# Reading a minibinder interface on a cyanobacterial methyltransferase

Our target was a class I SAM-dependent methyltransferase from Cyanophyceae, or possibly one domain of it.

Target sequence: MQRKWLFKWNKPKKVLWYSESEFDEVWKNRIAVMASYINISGTVADFGCGLMWLEPLLKPENSYLPIDYISRDSRTLVINLNVDLIPEINAEIAFLSGVLEYVEDVNNFICQLINRNFKKIILSYCTLEKFSNLNGRISLNWISHKSIFEILYLFSSKYNLVNIDDVNGNTIFVFDQKNV

We began with this 94-residue minibinder: EEDFETILEKAEVVLEMIKNLKNMQGSNRKSARKILKLLREAFEELMEEFKELQKEKKDDDDGDGDDDSDEVKEPFEEIEELFEELKESFKENK

The predicted pose of the binder on its target:
């Protein structure tokens, strides 16, 4: 790659996730589709919760646990997914909308996640099948680059894929915990 | 980067996922068909990777490891047997 001409797309704008302008309202539709797969009772751990657009969509049988790298409110369990180990989390459902793209060691993160005993994991990911241009992915601050099967493989020891969907170029994975 | 062991492990995962689709029957039928298609695509990719690795091993001809190289032949036979089982499983799970 040419050093001078390519350095600007190798240095994406810093996004800190502080202001509402950094969040795209189109993501509300993806979150709504993902929330429709919440079909068991219990606490929903919303990883990378952002503006908490999931919370008003939850049914009365679901409690809400916001997780983010900064405190969004007094309930927030503060975890930096690129630095911290995932602690024990008292929740039945893990919800990850637009999170894995920003995880540096996504293999290790998924390894930790599948060992936290969630009954259901619902996640979105822009897979290589949907967008394969590596420079384009990097320009969006995406650090991980996985195909659909690579995602399935990483969950396969502990989870069964029970649904798959697509929303606006994102693949939605719905996993149920295996009976072990 | 892929070796025979990795191809075998991935093929075993594909087979396990196909078997799990039986447990999805009923209300999840539409999702099962989508998943089966994705698994078939992954299997096809594994077959191509296997062929490429076989070609690389033949081209690299280490000069020896002929009759007593059961280690290399065993992975080939295991993968070929598993691929045949996968082909049958895909026929049964249309």
């Amino acid at each position: 790659m040419q050093r001078k001409w390519l350095f600007k797309w190798n240095k994406p704008k810093k996004v800190l996730w502080y202001s509402e302008s950094e969040f795209d309202e189109v993501w509300k539709n993806r979150i709504a589709v993902m929330a429709s797969y919440i079909n068991i009772s219990g606490t929903v751990a919303d990883f990378g919760c952002g503006l908490m657009w999931l919370e008003p969509l939850l049914k009365p049988e679901n409690s809400y646990l916001p997780i983010d790298y900064i405190s969004r409110d007094s309930r927030t369990l503060v975890i930096n997914l690129n630095v911290d180990l995932i602690p024990e989390i008292n929740a039945e459902i893990a919800f990850l909308s637009g999170v894995l793209e920003y995880v540096e060691d996504v293999n290790n993160f998924i390894c930790q996640l599948i060992n936290r005993n969630f009954k259901k994991i619902i996640l979105s990911y822009c897979t290589l099948e949907k967008f394969s241009n590596l420079n384009g992915r990097i320009s969006l601050n995406w650090i991980s680059h996985k195909s659909i099967f690579e995602i399935l493989y990483l969950f396969s020891s502990k989870y069964n894929l029970v649904n798959i969907d697509d929303v606006n170029g994102n693949t939605i994975f719905v996993f149920d915990q295996k009976n072990v | 980067e892929e070796d025979f062991e990795t191809i075998l492990e991935k093929a075993e995962v594909v087979l396990e996922m196909i078997k799990n689709l039986k447990n999805m029957q009923g209300s999840n039928r539409k999702s099962a068909r989508k998943i089966l298609k994705l698994l078939r695509e992954a299997f096809e990719e594994l077959m191509e990777e296997f062929k490429e690795l076989q070609k690389e091993k033949k081209d690299d001809d280490d000069g020896d490891g002929d009759d007593d190289s059961d280690e290399v032949k065993e992975p080939f036979e295991e993968i070929e047997e598993l691929f045949e089982e996968l082909k049958e499983s895909f026929k049964e799970n249309k």

The site on the target joined a helical patch, including I148, F149, L152 and Y153, to a strand running from N160 to D165, with E129 and K178 in nearby loops. The binder faced it with two helices. Every structure and outcome here was computed, and none was measured. Each step edited the incumbent, meaning the best design so far, and was compared with it.

## 1. E16P, M17V and I35Y

With E16P, M17V and I35Y, the modelled interface deteriorated sharply. The binder's E16 had formed a salt bridge with target K178, while M17 had rested on L152 and I35 on L161. The variant could not be placed reliably. Proline may have disrupted helix 1, or tyrosine crowded the strand, but we cannot separate the causes.

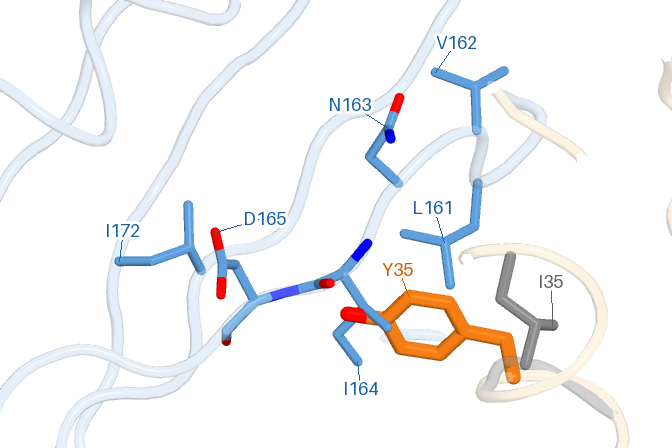
I35Y near target L161 to D165 and I172, with the variant overlaid on the earlier pose, the old side chain gray, the new one orange and target residues blue. In every panel, a dashed line is a polar contact in that particular model; the text counts only contacts that most of the models share.

## 2. E9S, V13I and N28F

E9S, V13I and N28F gave a much poorer predicted binder. In helix 1, position 9 still grazed target Y153 and position 13 still leaned on it. The new loop phenylalanine settled against target V162 and N163, while binder N20 lost its hydrogen bond to N160. Those modest changes hardly explain so large a drop.

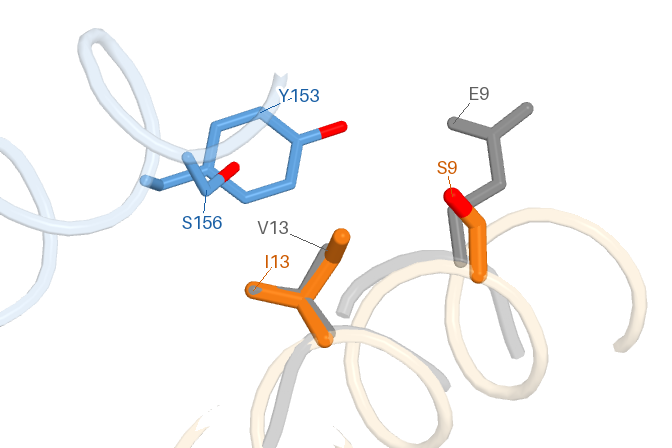
V13I and E9S beside target Y153 and S156.

## 3. A42E

A42E left predicted affinity about level. Like alanine, this helix 2 glutamate lay against target F149, which binder M17 now reached too. Perhaps its methylenes met the ring while its charge stayed in water. The edit was not kept.

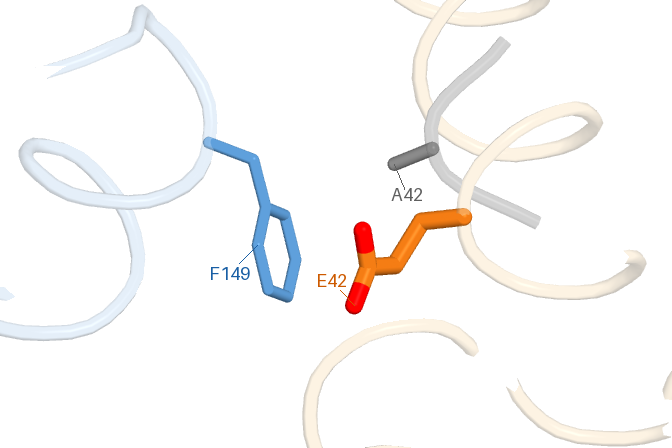
A42E beside target F149.

## 4. E9P, V13S and A42L

Predicted binding was essentially unchanged by E9P, V13S and A42L. Proline skimmed target Y153, serine stayed against it, and leucine took alanine's place on F149. Binder K34 gained hydrogen bonds to N163 and the I164 backbone. These positions seemed tolerant, although gains and losses could have cancelled, and the incumbent stayed.

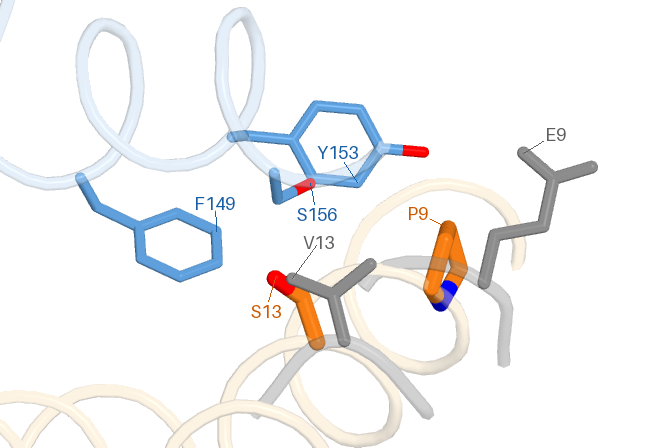
V13S and E9P near target F149, Y153 and S156.

## 5. M24K, L38K and A42R

Predicted affinity fell steeply with M24K, L38K and A42R. The binder shifted, position 24 let go of target V162, and position 38 kept I148 but lost I164. Arginine still met F149, now joined by binder L39. Putting several charges against nonpolar surface was plausibly costly, since charged groups resist giving up their water.

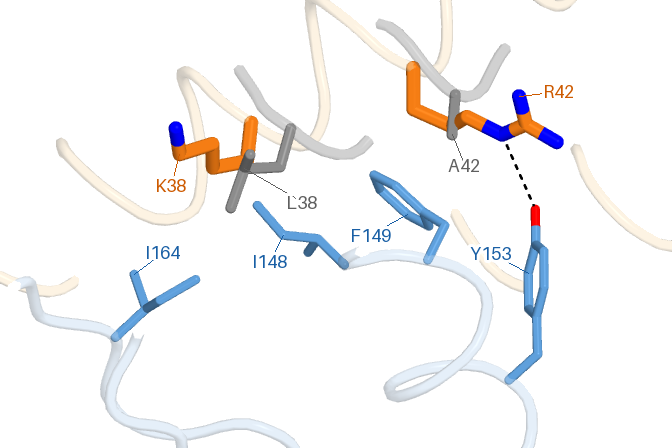
L38K and A42R near target I148, F149, Y153 and I164.

## 6. E16R

E16R was predicted to bind worse. Glutamate had paired with target K178, and arginine put a positive charge beside that lysine instead. Binder N20 also lost its hydrogen bond to N160. Trading attraction for repulsion was the likely cost.

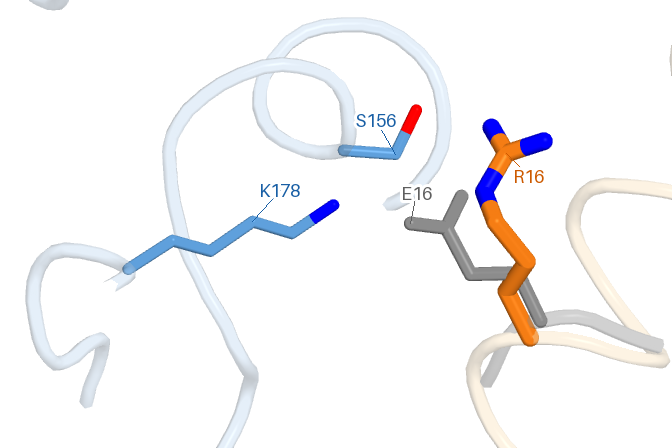
E16R beside target S156 and K178.

## 7. E16M, S31T and L38Q

The modelled interface deteriorated badly under E16M, S31T and L38Q. Methionine touched target S156 and K178 but could form no salt bridge. As the binder moved, position 31 gave up its hydrogen bond to N163 for contact with I164 and D165, and position 38 traded I164 for E129. Binder I35 left L161, and K34 approached the like charge of target K130. No single edit could be blamed.

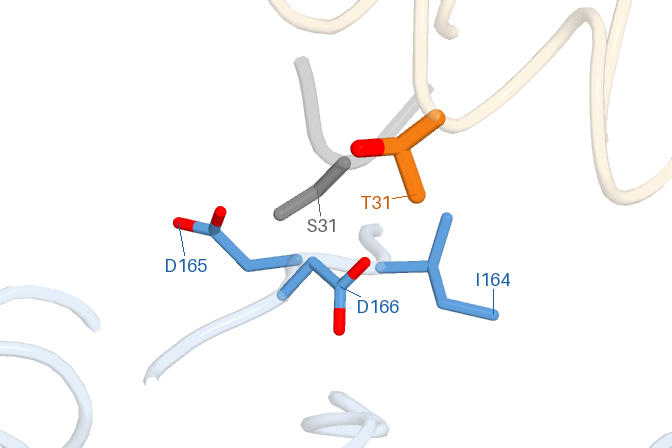
S31T near target I164, D165 and D166, with the old binder overlaid on the new pose.

## 8. K34I

K34I made little difference to predicted affinity. Isoleucine covered target I164 as lysine had, suggesting that either hydrocarbon surface would serve. Binder N20 moved its hydrogen bond from N160 to the backbone of L161. The incumbent retained its lysine.

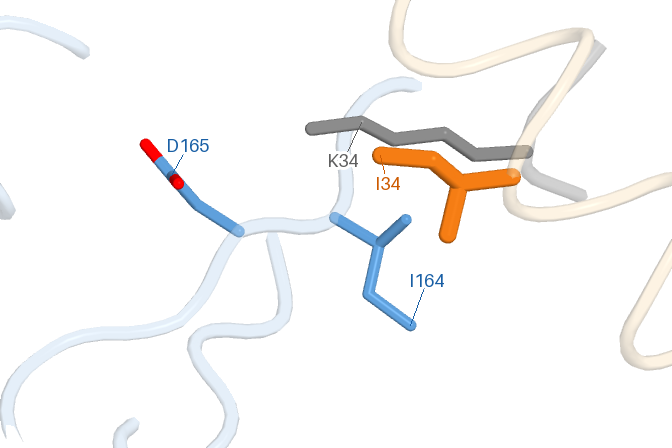
K34I beside target I164 and D165.

## 9. E9L, E16V and A42P

E9L, E16V and A42P made a poorer predicted binder. Positions 9 and 16 had no lasting hold on the target, so the K178 salt bridge was gone. In a shifted pose, proline met target E129, I148 and F149, while binder L38 left I148. The missing charge pair or strain from proline in helix 2 may have contributed.

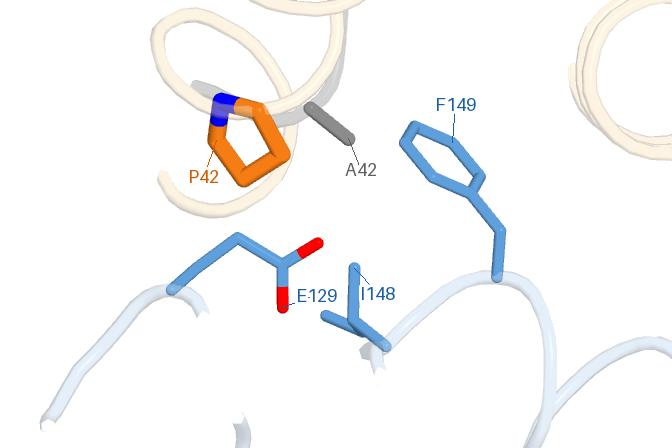
A42P near target E129, I148 and F149, with the old binder overlaid on the new pose.

## 10. M24R

With M24R, the modelled interface improved. Arginine, late in helix 1, lay against target V162 just as methionine had, its long stem offering nonpolar surface. The gains appeared in helix 2, where S31 hydrogen-bonded to the V162 backbone and K34 formed a salt bridge with target D165. The benefit may therefore have come from a subtle reseating along the strand. This design became the incumbent.

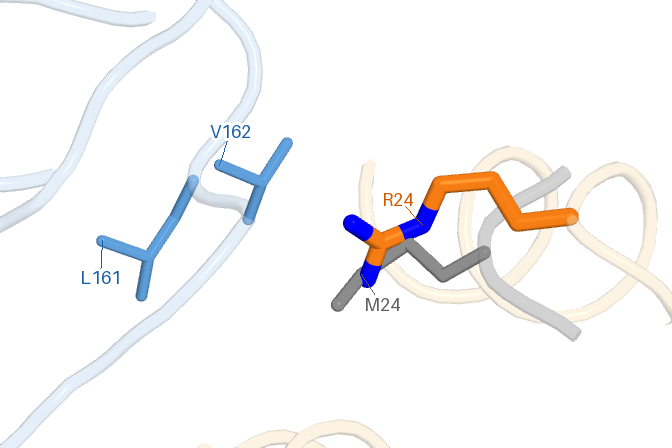
M24R beside target L161 and V162.

## 11. I35V

I35V was predicted to bind far worse. Valine still touched target L161 and V162, and added N163. However, binder K10 lost Y153, S31 lost its hydrogen bond to N163, and K34 exchanged its D165 salt bridge for a hydrogen bond to N163. Binder E45 also neared the like charge of E129. Isoleucine's extra carbon seemingly helped set how the helices sat.

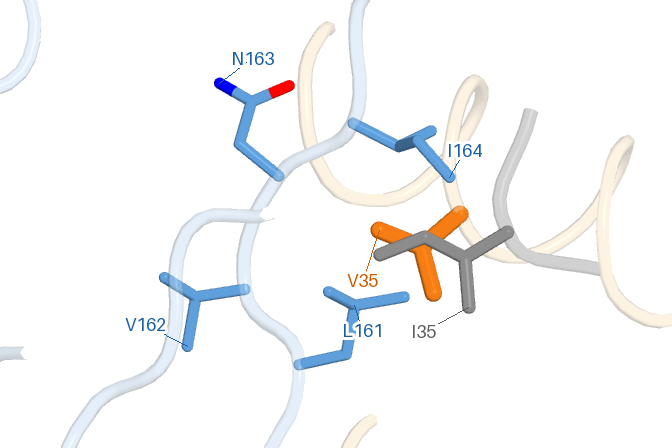
I35V against target L161, V162, N163 and I164.

## 12. K10D, I35V and D62T

Predicted affinity fell a long way with K10D, I35V and D62T. The binder's K10 had lain across target F149 and Y153, and I35 against L161 and V162, while loop residue D62 had made no regular contact. No dependable arrangement emerged for the variant. I35V had already been costly alone, so the other edits' shares were unclear.

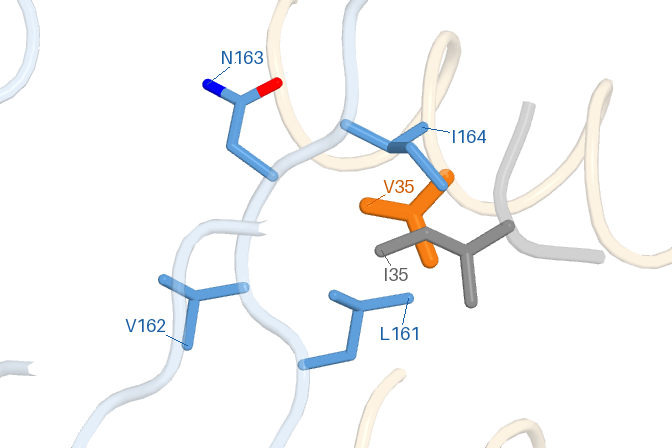
I35V near target L161, V162, N163 and I164.

## 13. E9A, R24M and I35V

The design carrying E9A, R24M and I35V was predicted to bind worse. Alanine remained at the fringe of target Y153. The restored methionine spread across L161 to I164, while valine left L161 and V162 for I164, and binder S31 lost its bond to the V162 backbone. The drop was smaller than with I35V alone, perhaps because methionine covered surface that position 35 had vacated.

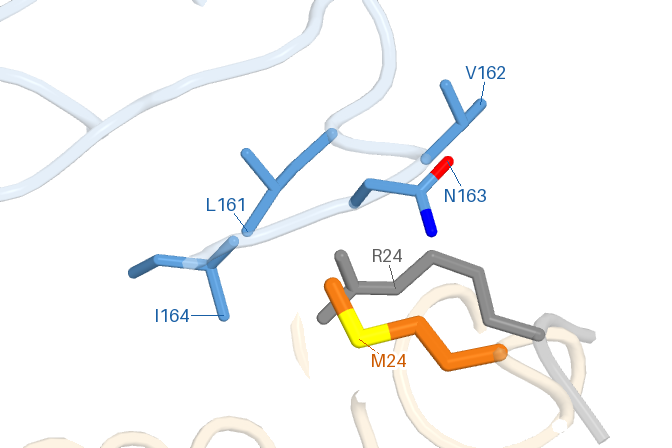
R24M along target L161 to I164, with the old binder overlaid on the new pose.

## 14. K10D

K10D alone produced a much poorer predicted binder. Lysine had stretched over target F149 and Y153, and with aspartate the complex could not be modelled with any certainty. A long, positively tipped chain suits aromatic faces, whereas a short carboxylate probably offered too little surface and an unfavorable charge.

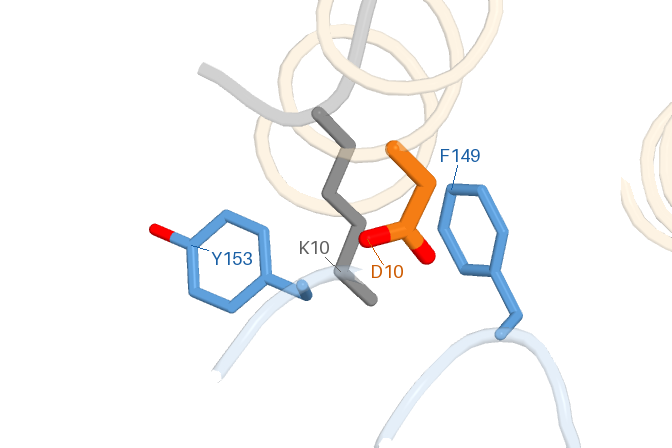
K10D beside target F149 and Y153.

## 15. K10W, E16Y and N28S

After K10W, E16Y and N28S, the modelled interface deteriorated severely. In this incumbent, E16 and N28 only brushed target K178 and N163, respectively, whereas K10 sat on the aromatic pair. The variant's placement was again uncertain. Rigid tryptophan may not have fitted where flexible lysine did, but that edit was never isolated.

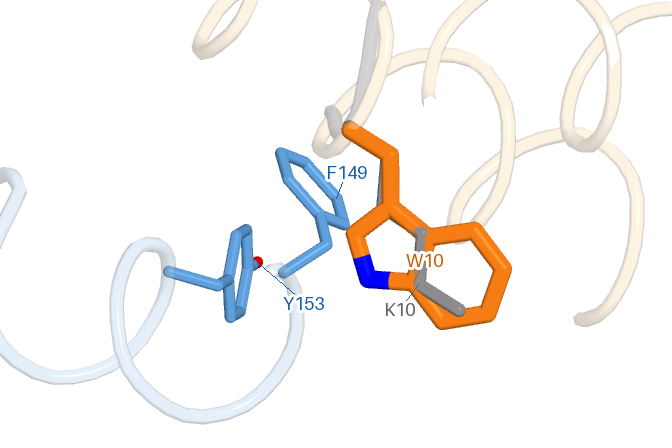
K10W near target F149 and Y153, with the variant overlaid on the earlier pose.

## 16. E9F

Predicted affinity fell with E9F. Phenylalanine turned a glancing contact with target Y153 into a fuller one, yet binder S31, on the other helix, lost its hydrogen bond to N163. Accommodating the ring may have disturbed the fit elsewhere.

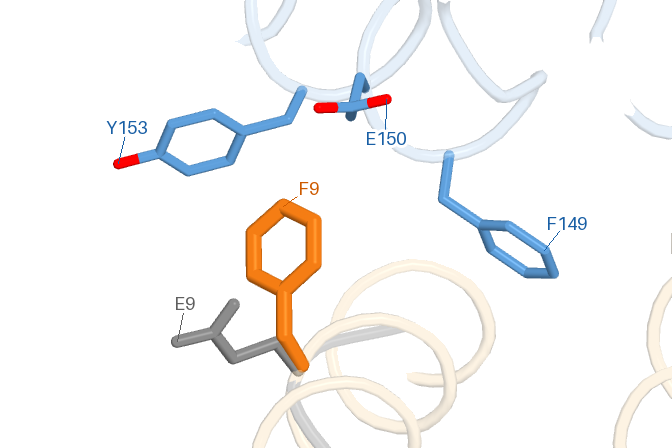
E9F near target F149, E150 and Y153, with the old binder overlaid on the new pose.

## 17. Q25V, S27E and L38A

Q25V, S27E and L38A gave a better predicted binder. Positions 25 and 27 had no consistent target contact before or after. Leucine had pressed against target I148 and L152, whereas alanine only skimmed I148 and I164. Binder S31 and I35 gained close contact with N163, although S31 lost its hydrogen bonds to the strand, V13 left F149, and E45 approached E129. Less bulk may have let helix 2 settle differently, but the contacts do not clearly explain the gain, and no edit earned separate credit. All three were kept.

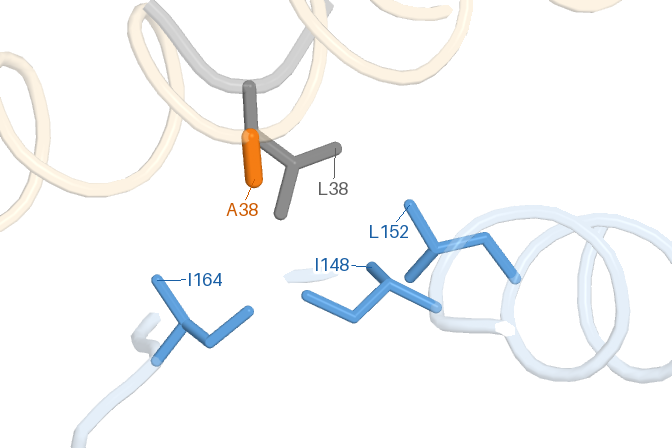
L38A near target I148, L152 and I164.

## What the target wants

The best design overall carried M24R, Q25V, S27E and L38A. It had a confidently modelled interface and was predicted to bind better than the start.

Final sequence: EEDFETILEKAEVVLEMIKNLKNRVGENRKSARKILKALREAFEELMEEFKELQKEKKDDDDGDGDDDSDEVKEPFEEIEELFEELKESFKENK

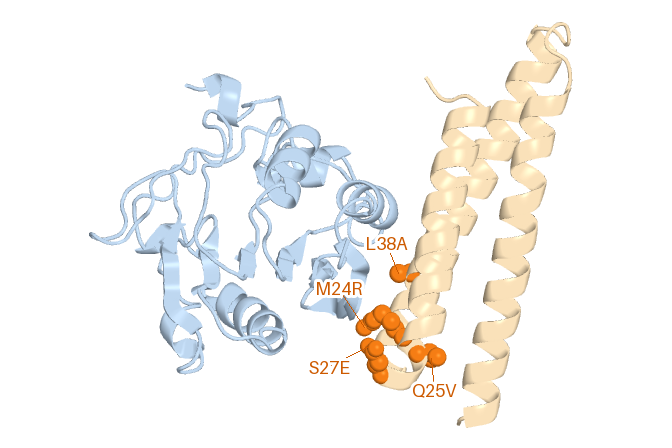
The whole final complex, with the target pale blue, the binder pale orange and side chains that differ from the start as orange spheres.

On the helical patch, the predictions favored a long, flexible lysine at binder position 10, across target F149 and Y153. Binder V13, V14, M17 and A42 supplied nonpolar cover for those rings and L152, with some apparent latitude at 13 and 42. Glutamate at 16 suited target K178.

Along the strand, they favored isoleucine at binder position 35, against L161 to N163, and arginine at 24, against V162. Binder S31 stayed beside N163, though its hydrogen bonds appeared dispensable. K34 covered I164 and bonded to the strand, with isoleucine tolerated there in the starting design. Alanine at 38 belonged to the best combination, while lysine and glutamine there appeared only in much poorer predicted binders.

The predictions argued against aspartate at 10, valine at 35, arginine at 16 and phenylalanine at 9. They also gave no reason to chase contacts for their own sake, since how the helices sat across the whole site seemed to matter more.